The target is a SnoaL-like domain-containing protein from Flavobacteriales.

Target sequence: MMNKLNNMKKLLLLFLVIAFMGCETKTVEVPVKGGEIMLGKNKGSKFYIAPDENVDVVKNLLKSWNNMDPDGMFEVLEDTITWWVATEKKPIKADKEFIKEYLKSYDSISQVVQGYIPHQWEGQQHVVVSVASREKKYKKDGTFEDDRLFERFFVRDGKIFQVQAWSADWYTND

Starting nanobody, numbered sequentially along the chain: DVQLVESGGGLVQPGGSLRLSCAASESIVKFNPLAWYRQGPGEQRELVAVIFPTGGTNYADSVKGRFTISRDNAKNMVYLLMSNLRPEDTAVYYCNRLFGRPWGQGTQVTVSS

Backbone model:
């Protein structure tokens, strides 16, 4: 009777250890892969969805932009960024003084985001956050610019170092 | 329907001065960031100077201290005063809203002895 009880205790202990090991499954988040690099030494590399912390950086930038707050913007911008507007042959360098003067050109700005897509290909040193939005910029004469935007925000070490922007008039102006 | 017209280009000797002019509508000149760009031979067009509605200005490093952008709201004009000109300043100069389209014909500046 004592040996059967001790064997039952050992079996029960083994079952508890196995159940604990079975119940402690760790879920590993597998990145969704798609798309493909077409040129250069990384040709064939897939894109994946990058961590949402990169989206939070861009959300903080656009919150400060909508508040016309250059100090808040430069908490998540590098000291000088490359601003690449698609109609330009060369990017410009924009620092805090440039952004302050640009913002002061307007009475208010309202950028409403339709979506954020954080993406990266394997081996890319930075994350790209792609953003589609509508932006209204109200000028001091009471008129406004009403733009359909697509932007790419380049993020490293929790800060944005480059912005690429494509814009067109919003459809309601026809 | 956005119309900006550049003028005032010409041939000038090194060390000389020239003033470029840009005529546009009152609404464009008074209420927009306005810029001068240039495109040299075999080069890509580049931003040279910006004037904001506040009167604040910004300059490319290559022209800082030599060029002055200014605005006359009463005349609906933007100017680029170029001083101490160098051969490397030879370009077609364009006026536009900052990041604006389309481009005008520009005005040719040639710095040559």
């Amino acid at each position: 009777m004592m040996n059967k009880l001790n064997n039952m205790k050992k079996l029960l202990l083994l079952f508890l250890v196995i159940a604990f090991m079975g119940c402690e499954t760790k879920t590993v988040e597998v990145p969704v892969k798609g798309g493909e690099i077409m040129l250069g030494k990384n040709k064939g590399s897939k894109f994946y969805i990058a961590p949402d912390e990169n989206v939070d950086v861009v959300k903080n930038l656009l919150k400060s932009w909508n508040n016309m707050d250059p100090d808040g913007m430069f908490e998540v911008l590098e000291d000088t960024i490359t601003w690449w507007v698609a109609t330009e042959k060369k990017p410009i360098k924009a620092d805090k003084e440039f952004i302050k003067e640009y913002l002061k050109s307007y009475d208010s700005i309202s950028q409403v985001v339709q979506g954020y897509i954080p993406h990266q290909w394997e081996g890319q040193q930075h994350v790209v956050v792609s953003v589609a939005s509508r932006e209204k910029k109200y000028k001091k004469d009471g008129t406004f610019e009403d733009d359909r935007l697509f932007e790419r925000f380049f993020v490293r070490d929790g800060k944005i170092f480059q912005v690429q922007a494509w814009s067109a008039d919003w459809y309601t102006n026809d | 329907d956005v119309q900006l017209v550049e003028s005032g280009g010409g041939l000038v000797q090194p060390g000389g001065s020239l003033r470029l002019s840009c005529a546009a509508s009152e609404s464009i000149v008074k209420f927009n960031p306005l810029a001068w760009y240039r495109q040299g031979p075999g080069e890509q067009r580049e931003l040279v100077a910006v004037i904001f509605p506040t009167g604040g200005t910004n300059y490319a490093d290559s022209v800082k201290g030599r060029f002055t952008i200014s605005r006359d709201n009463a005349k609906n004009m933007v100017y680029l005063l170029m001083s101490n000109l160098r051969p490397e300043d030879t370009a077609v100069y364009y006026c536009n809203r900052l990041f604006g389209r389309p481009w005008g014909q520009g005005t040719q500046v040639t710095v040559s002895s």

The structures and binding effects here all come from modelling, and experiments might show something different.

Step 1 is p.Phe99Lys in the binder's CDR3, and computed binding goes down sharply. In the parent, Phe99 rests against the target's Trp83, Val85, Glu88 and Ile92. With lysine, the complex cannot be placed reliably, so its contacts are unknown. This mostly nonpolar patch probably suits a ring far better than a flexible, charged chain.

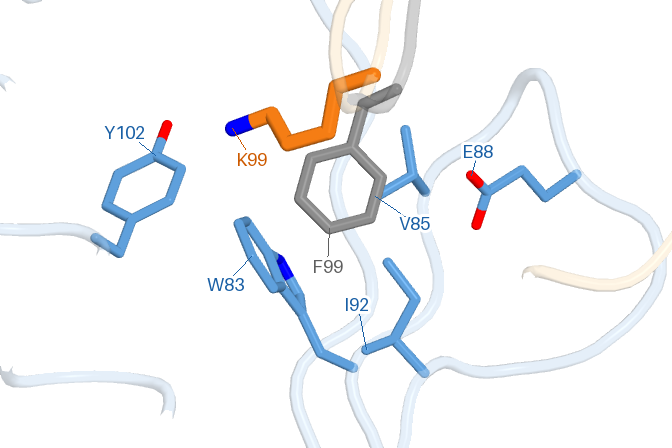
The p.Phe99Lys site with target Trp83, Val85, Glu88, Ile92 and Tyr102, showing the old side chain in gray, the new in orange and the target's residues in blue. Here and below, any dashes link polar atoms that lie close in one sampled model; only those that persist from model to model count as bonds in the text.

Step 2, p.Pro53Gln in CDR2, is predicted to bind more weakly. Both side chains touch the target's helical Ser105, and binder Phe99 gains contact with target Tyr102, so the contacts do not explain the decline. Proline restricts backbone motion and may help hold the loop in shape.

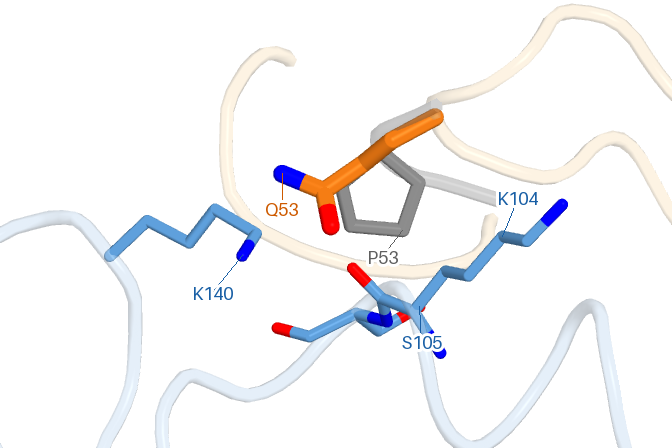
The p.Pro53Gln edit with target Lys104, Ser105 and Lys140.

Step 3 makes p.Phe31Glu in CDR1, and predicted affinity decreases. Phenylalanine lies against the target's loop residues Lys140 and Asp141, whereas glutamate keeps only Asp141. The edit trades a broad ring for an acid beside another acid, and either change could be costly.

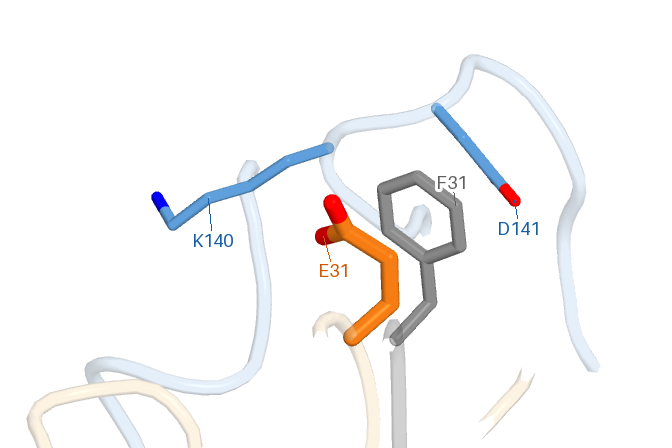
The p.Phe31Glu edit with target Lys140 and Asp141.

With p.Leu98Val in CDR3, step 4, computed binding goes down. Valine meets target Tyr102 as leucine does. Elsewhere, binder Pro33 gains contact with Tyr102 and binder Phe99 loses target Glu88. The shorter, β-branched side chain may fill this nonpolar space less well.

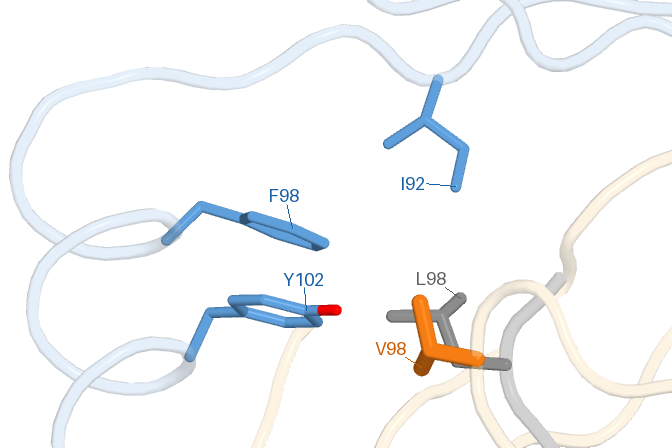
The p.Leu98Val edit with target Ile92, Phe98 and Tyr102.

Step 5 introduces p.Thr54Lys in CDR2, and the design is predicted to bind much more weakly. Threonine hydrogen-bonds to target Glu101 and touches Lys104. The new lysine loses that bond and lies against the target's Lys104 and Lys140. A small hydroxyl-bearing residue seems to suit this spot better than a long cation among other cations.

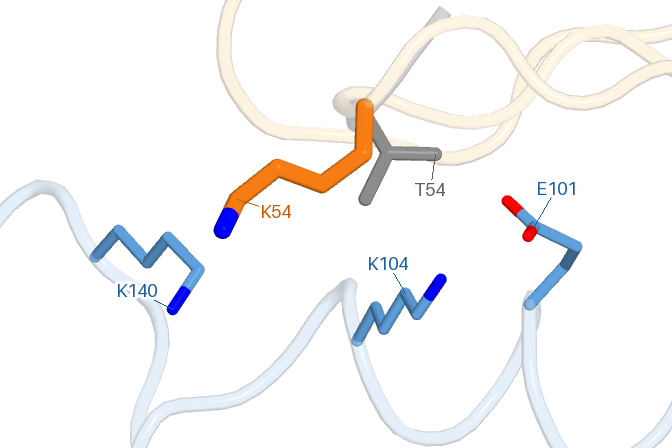
The p.Thr54Lys edit with target Glu101, Lys104 and Lys140.

At step 6, p.Asn32Glu in CDR1 leaves predicted affinity essentially unchanged. Asparagine only grazes target Lys139. Glutamate settles against it and forms a salt bridge, but also comes close to the target's Glu145, so attraction and repulsion may cancel. The starting design remains the parent.

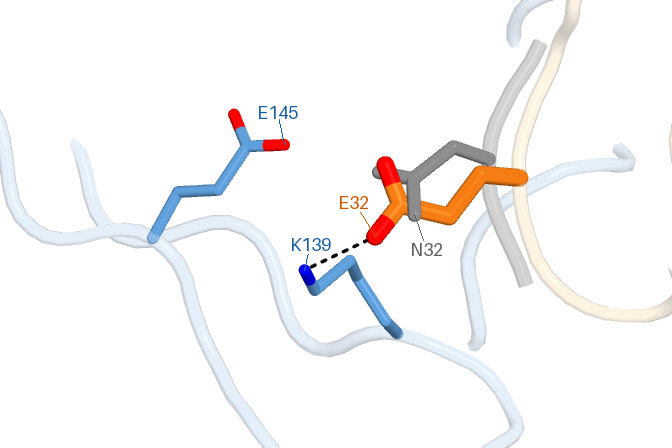
The p.Asn32Glu edit with target Lys139 and Glu145.

Step 7, p.Asn58Tyr in CDR2, is predicted to bind more tightly. Asparagine touches only target Phe98, while tyrosine also covers Ile92 and hydrogen-bonds to the backbone of Lys93. A ring with a polar tip plausibly suits nonpolar side chains next to an available strand backbone.

The binder's framework also engages target Lys89 more fully, through a salt bridge from Glu43, a bond between backbones from Arg45 and contact from Glu46. Meanwhile, binder Phe99 leaves target Glu88 and binder Arg101 leaves target Thr87. This design becomes the parent.

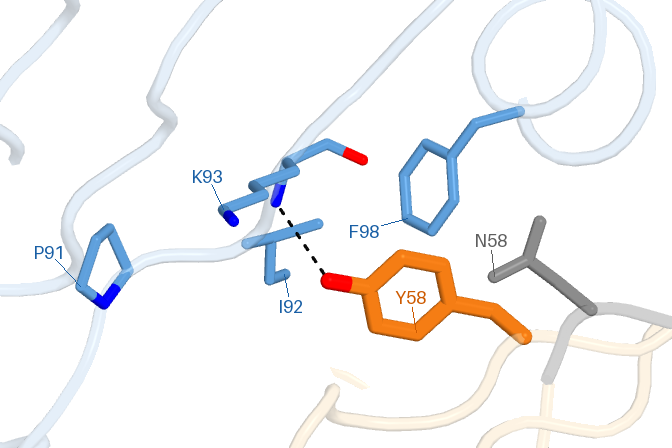
The p.Asn58Tyr edit with target Pro91, Ile92, Lys93 and Phe98.

Step 8 is p.Leu98Glu, and predicted affinity decreases steeply. The parent's leucine sits against target Tyr102, but the glutamate variant yields no dependable arrangement of the complex. Burying a charge beside an aromatic ring is a likely penalty. Taken with the valine result, this suggests that both leucine's shape and its hydrophobicity matter.

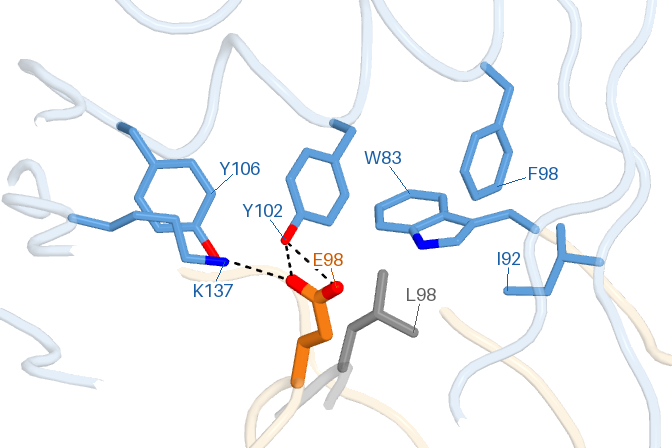
The p.Leu98Glu edit with target Trp83, Ile92, Phe98, Tyr102, Tyr106 and Lys137.

For p.Phe99Val, step 9, computed binding goes far down. In the current parent, the ring spans the target's Trp83, Val85, Ile92 and Tyr102, and valine reaches only Val85. Binder Glu46 also parts from target Lys89, and binder Arg97 loses its salt bridge to target Glu145. Alongside the lysine result, this implies that the patch needs a side chain that is both large and nonpolar.

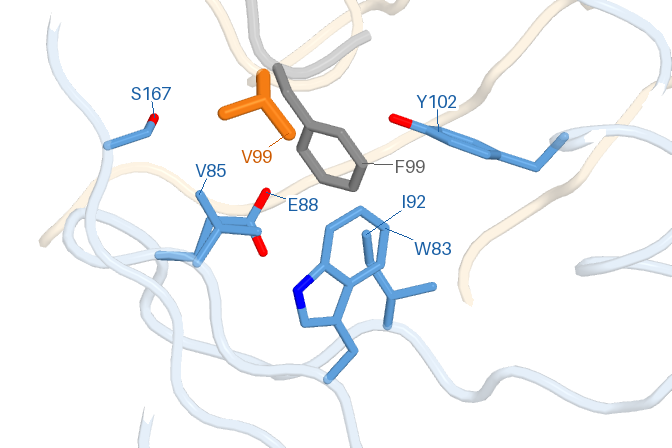
The p.Phe99Val edit with target Trp83, Val85, Glu88, Ile92, Tyr102 and Ser167.

Step 10 makes p.Tyr58Leu, which is predicted to bind far more weakly. Leucine keeps target Phe98 but gives up Ile92 and the hydrogen bond to the Lys93 backbone. The links from binder Glu43, Arg45 and Glu46 to target Lys89 disappear, though binder Gln44 now touches target Lys90 and binder Arg101 returns to target Thr87. Like asparagine, leucine appears to lack the reach that lets tyrosine secure the strand.

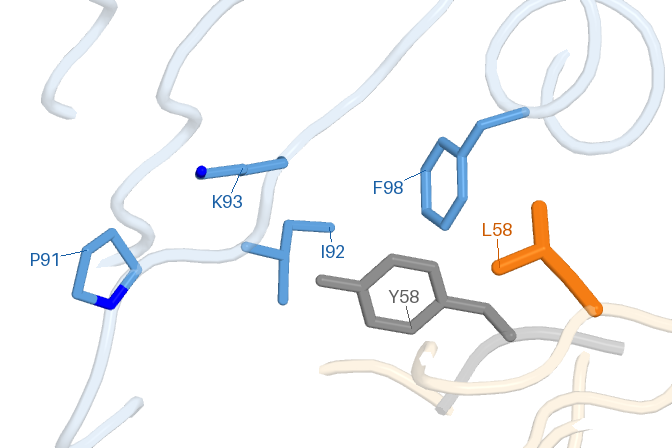
The p.Tyr58Leu edit with target Pro91, Ile92, Lys93 and Phe98.

With p.Phe31Tyr at step 11, predicted affinity increases. Tyrosine lies against target Lys140 and Asp141 just as phenylalanine does, and binder Arg101 gains contact with target Ser167. The added hydroxyl may suit the charged surroundings, but it forms no identified hydrogen bond, so the local contacts leave the gain unexplained. The edit joins Tyr58 in the new parent.

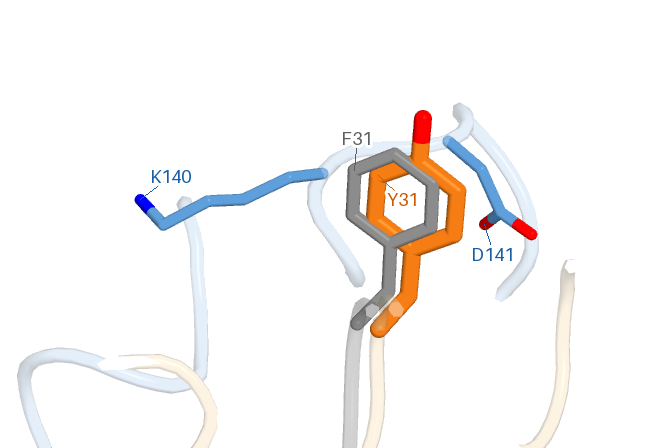
The p.Phe31Tyr edit with target Lys140 and Asp141.

Step 12 brings p.Pro53Ala, and computed binding goes down. Alanine keeps proline's contact with target Ser105 and adds a backbone hydrogen bond to it, while binder Glu43 gains close contact with target Lys89. These additions do not account for a loss. Since both alanine and the larger glutamine fall short, proline's rigidity may matter more than its size.

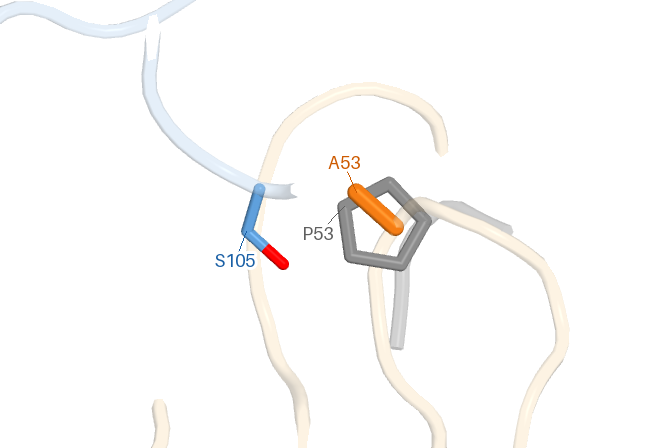
The p.Pro53Ala edit with target Ser105.

Step 13, p.Ser27Ala in CDR1, makes no appreciable difference to computed binding. Either residue merely brushes target Asp141, which suggests that the serine hydroxyl contributes little at this edge of the interface. The parent keeps Ser27.

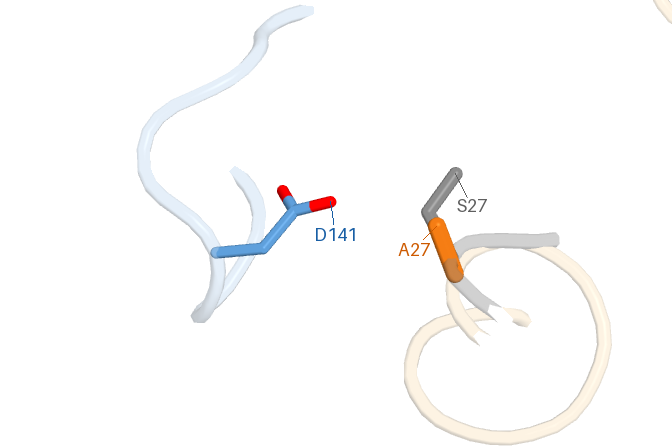
The p.Ser27Ala edit with target Asp141.

At step 14, p.Tyr31Leu, predicted affinity decreases. Leucine still meets target Lys140 and Asp141, but binder Arg101 no longer rests against target Ser167. Both non-aromatic replacements at position 31 fare worse than the rings they replace, so a flat face may fit this target loop best.

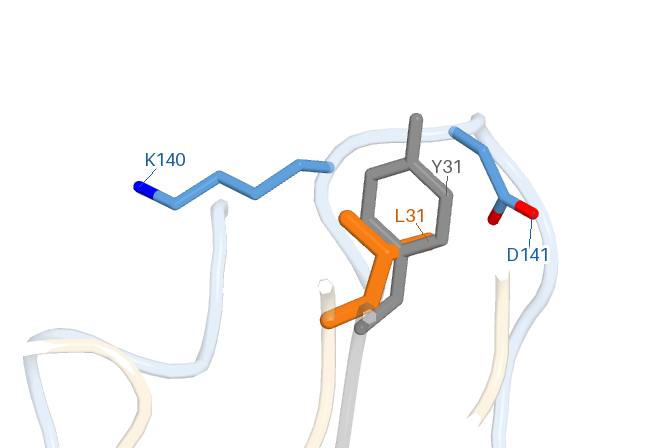
The p.Tyr31Leu edit with target Lys140 and Asp141.

Step 15 is p.Arg97Trp in CDR3, and the variant is predicted to bind much more weakly. Arginine forms a salt bridge with target Glu145 despite the nearby positive charge of Lys139. Tryptophan finds no lasting partner on the target.

Binder Pro33 also loses target Tyr102, and binder Glu43 and Arg45 lose their bonds to target Lys89. Binder Tyr37 gains a hydrogen bond to target Glu88, Phe99 touches that same residue, and Glu46 leans on target Lys90, but these do not compensate. The salt bridge may help keep the whole binder seated.

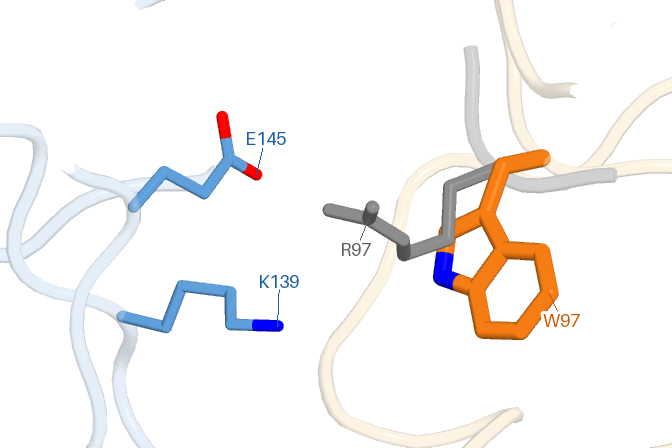
The p.Arg97Trp edit with target Lys139 and Glu145.

The best design overall is the parent from step 11, carrying p.Phe31Tyr and p.Asn58Tyr. It has a confidently modelled interface and is predicted to bind far more tightly than the start.

Final sequence: DVQLVESGGGLVQPGGSLRLSCAASESIVKYNPLAWYRQGPGEQRELVAVIFPTGGTYYADSVKGRFTISRDNAKNMVYLLMSNLRPEDTAVYYCNRLFGRPWGQGTQVTVSS

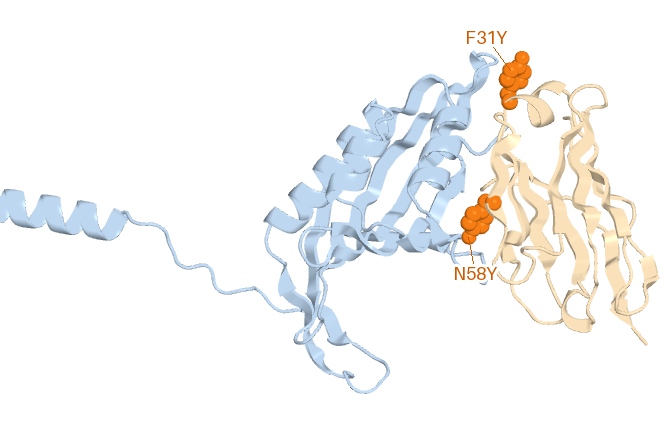
The whole final complex, with the target in pale blue, the binder in pale orange and the side chains that differ from the start as orange spheres.

Against this target, the predictions favor a well-filled nonpolar center. That means a large ring at binder position 99 over the target's Trp83, Val85, Ile92 and Tyr102, and leucine at 98 against Tyr102. Tyrosine is preferred at 58, where it covers target Ile92 and Phe98 and bonds to the Lys93 backbone, and at 31, beside target Lys140 and Asp141.

Around that center, they favor binder Pro53 at target Ser105, Thr54 bonded to target Glu101, and Arg97 paired with target Glu145. The final model also has framework residues 43 to 46 engaging the target's Lys89–Lys90 loop, Phe52 against its helix, and Arg101 bridging its Asp147 and Asp169, though no edit tests these directly.

The predictions disfavor charged or smaller side chains at binder positions 98 and 99, lysine at 54, tryptophan at 97, and loss of the rings at 31, 53 or 58. The edits at 27 and 32 are about neutral, and the latter shows that a new salt bridge near a like charge need not raise predicted affinity.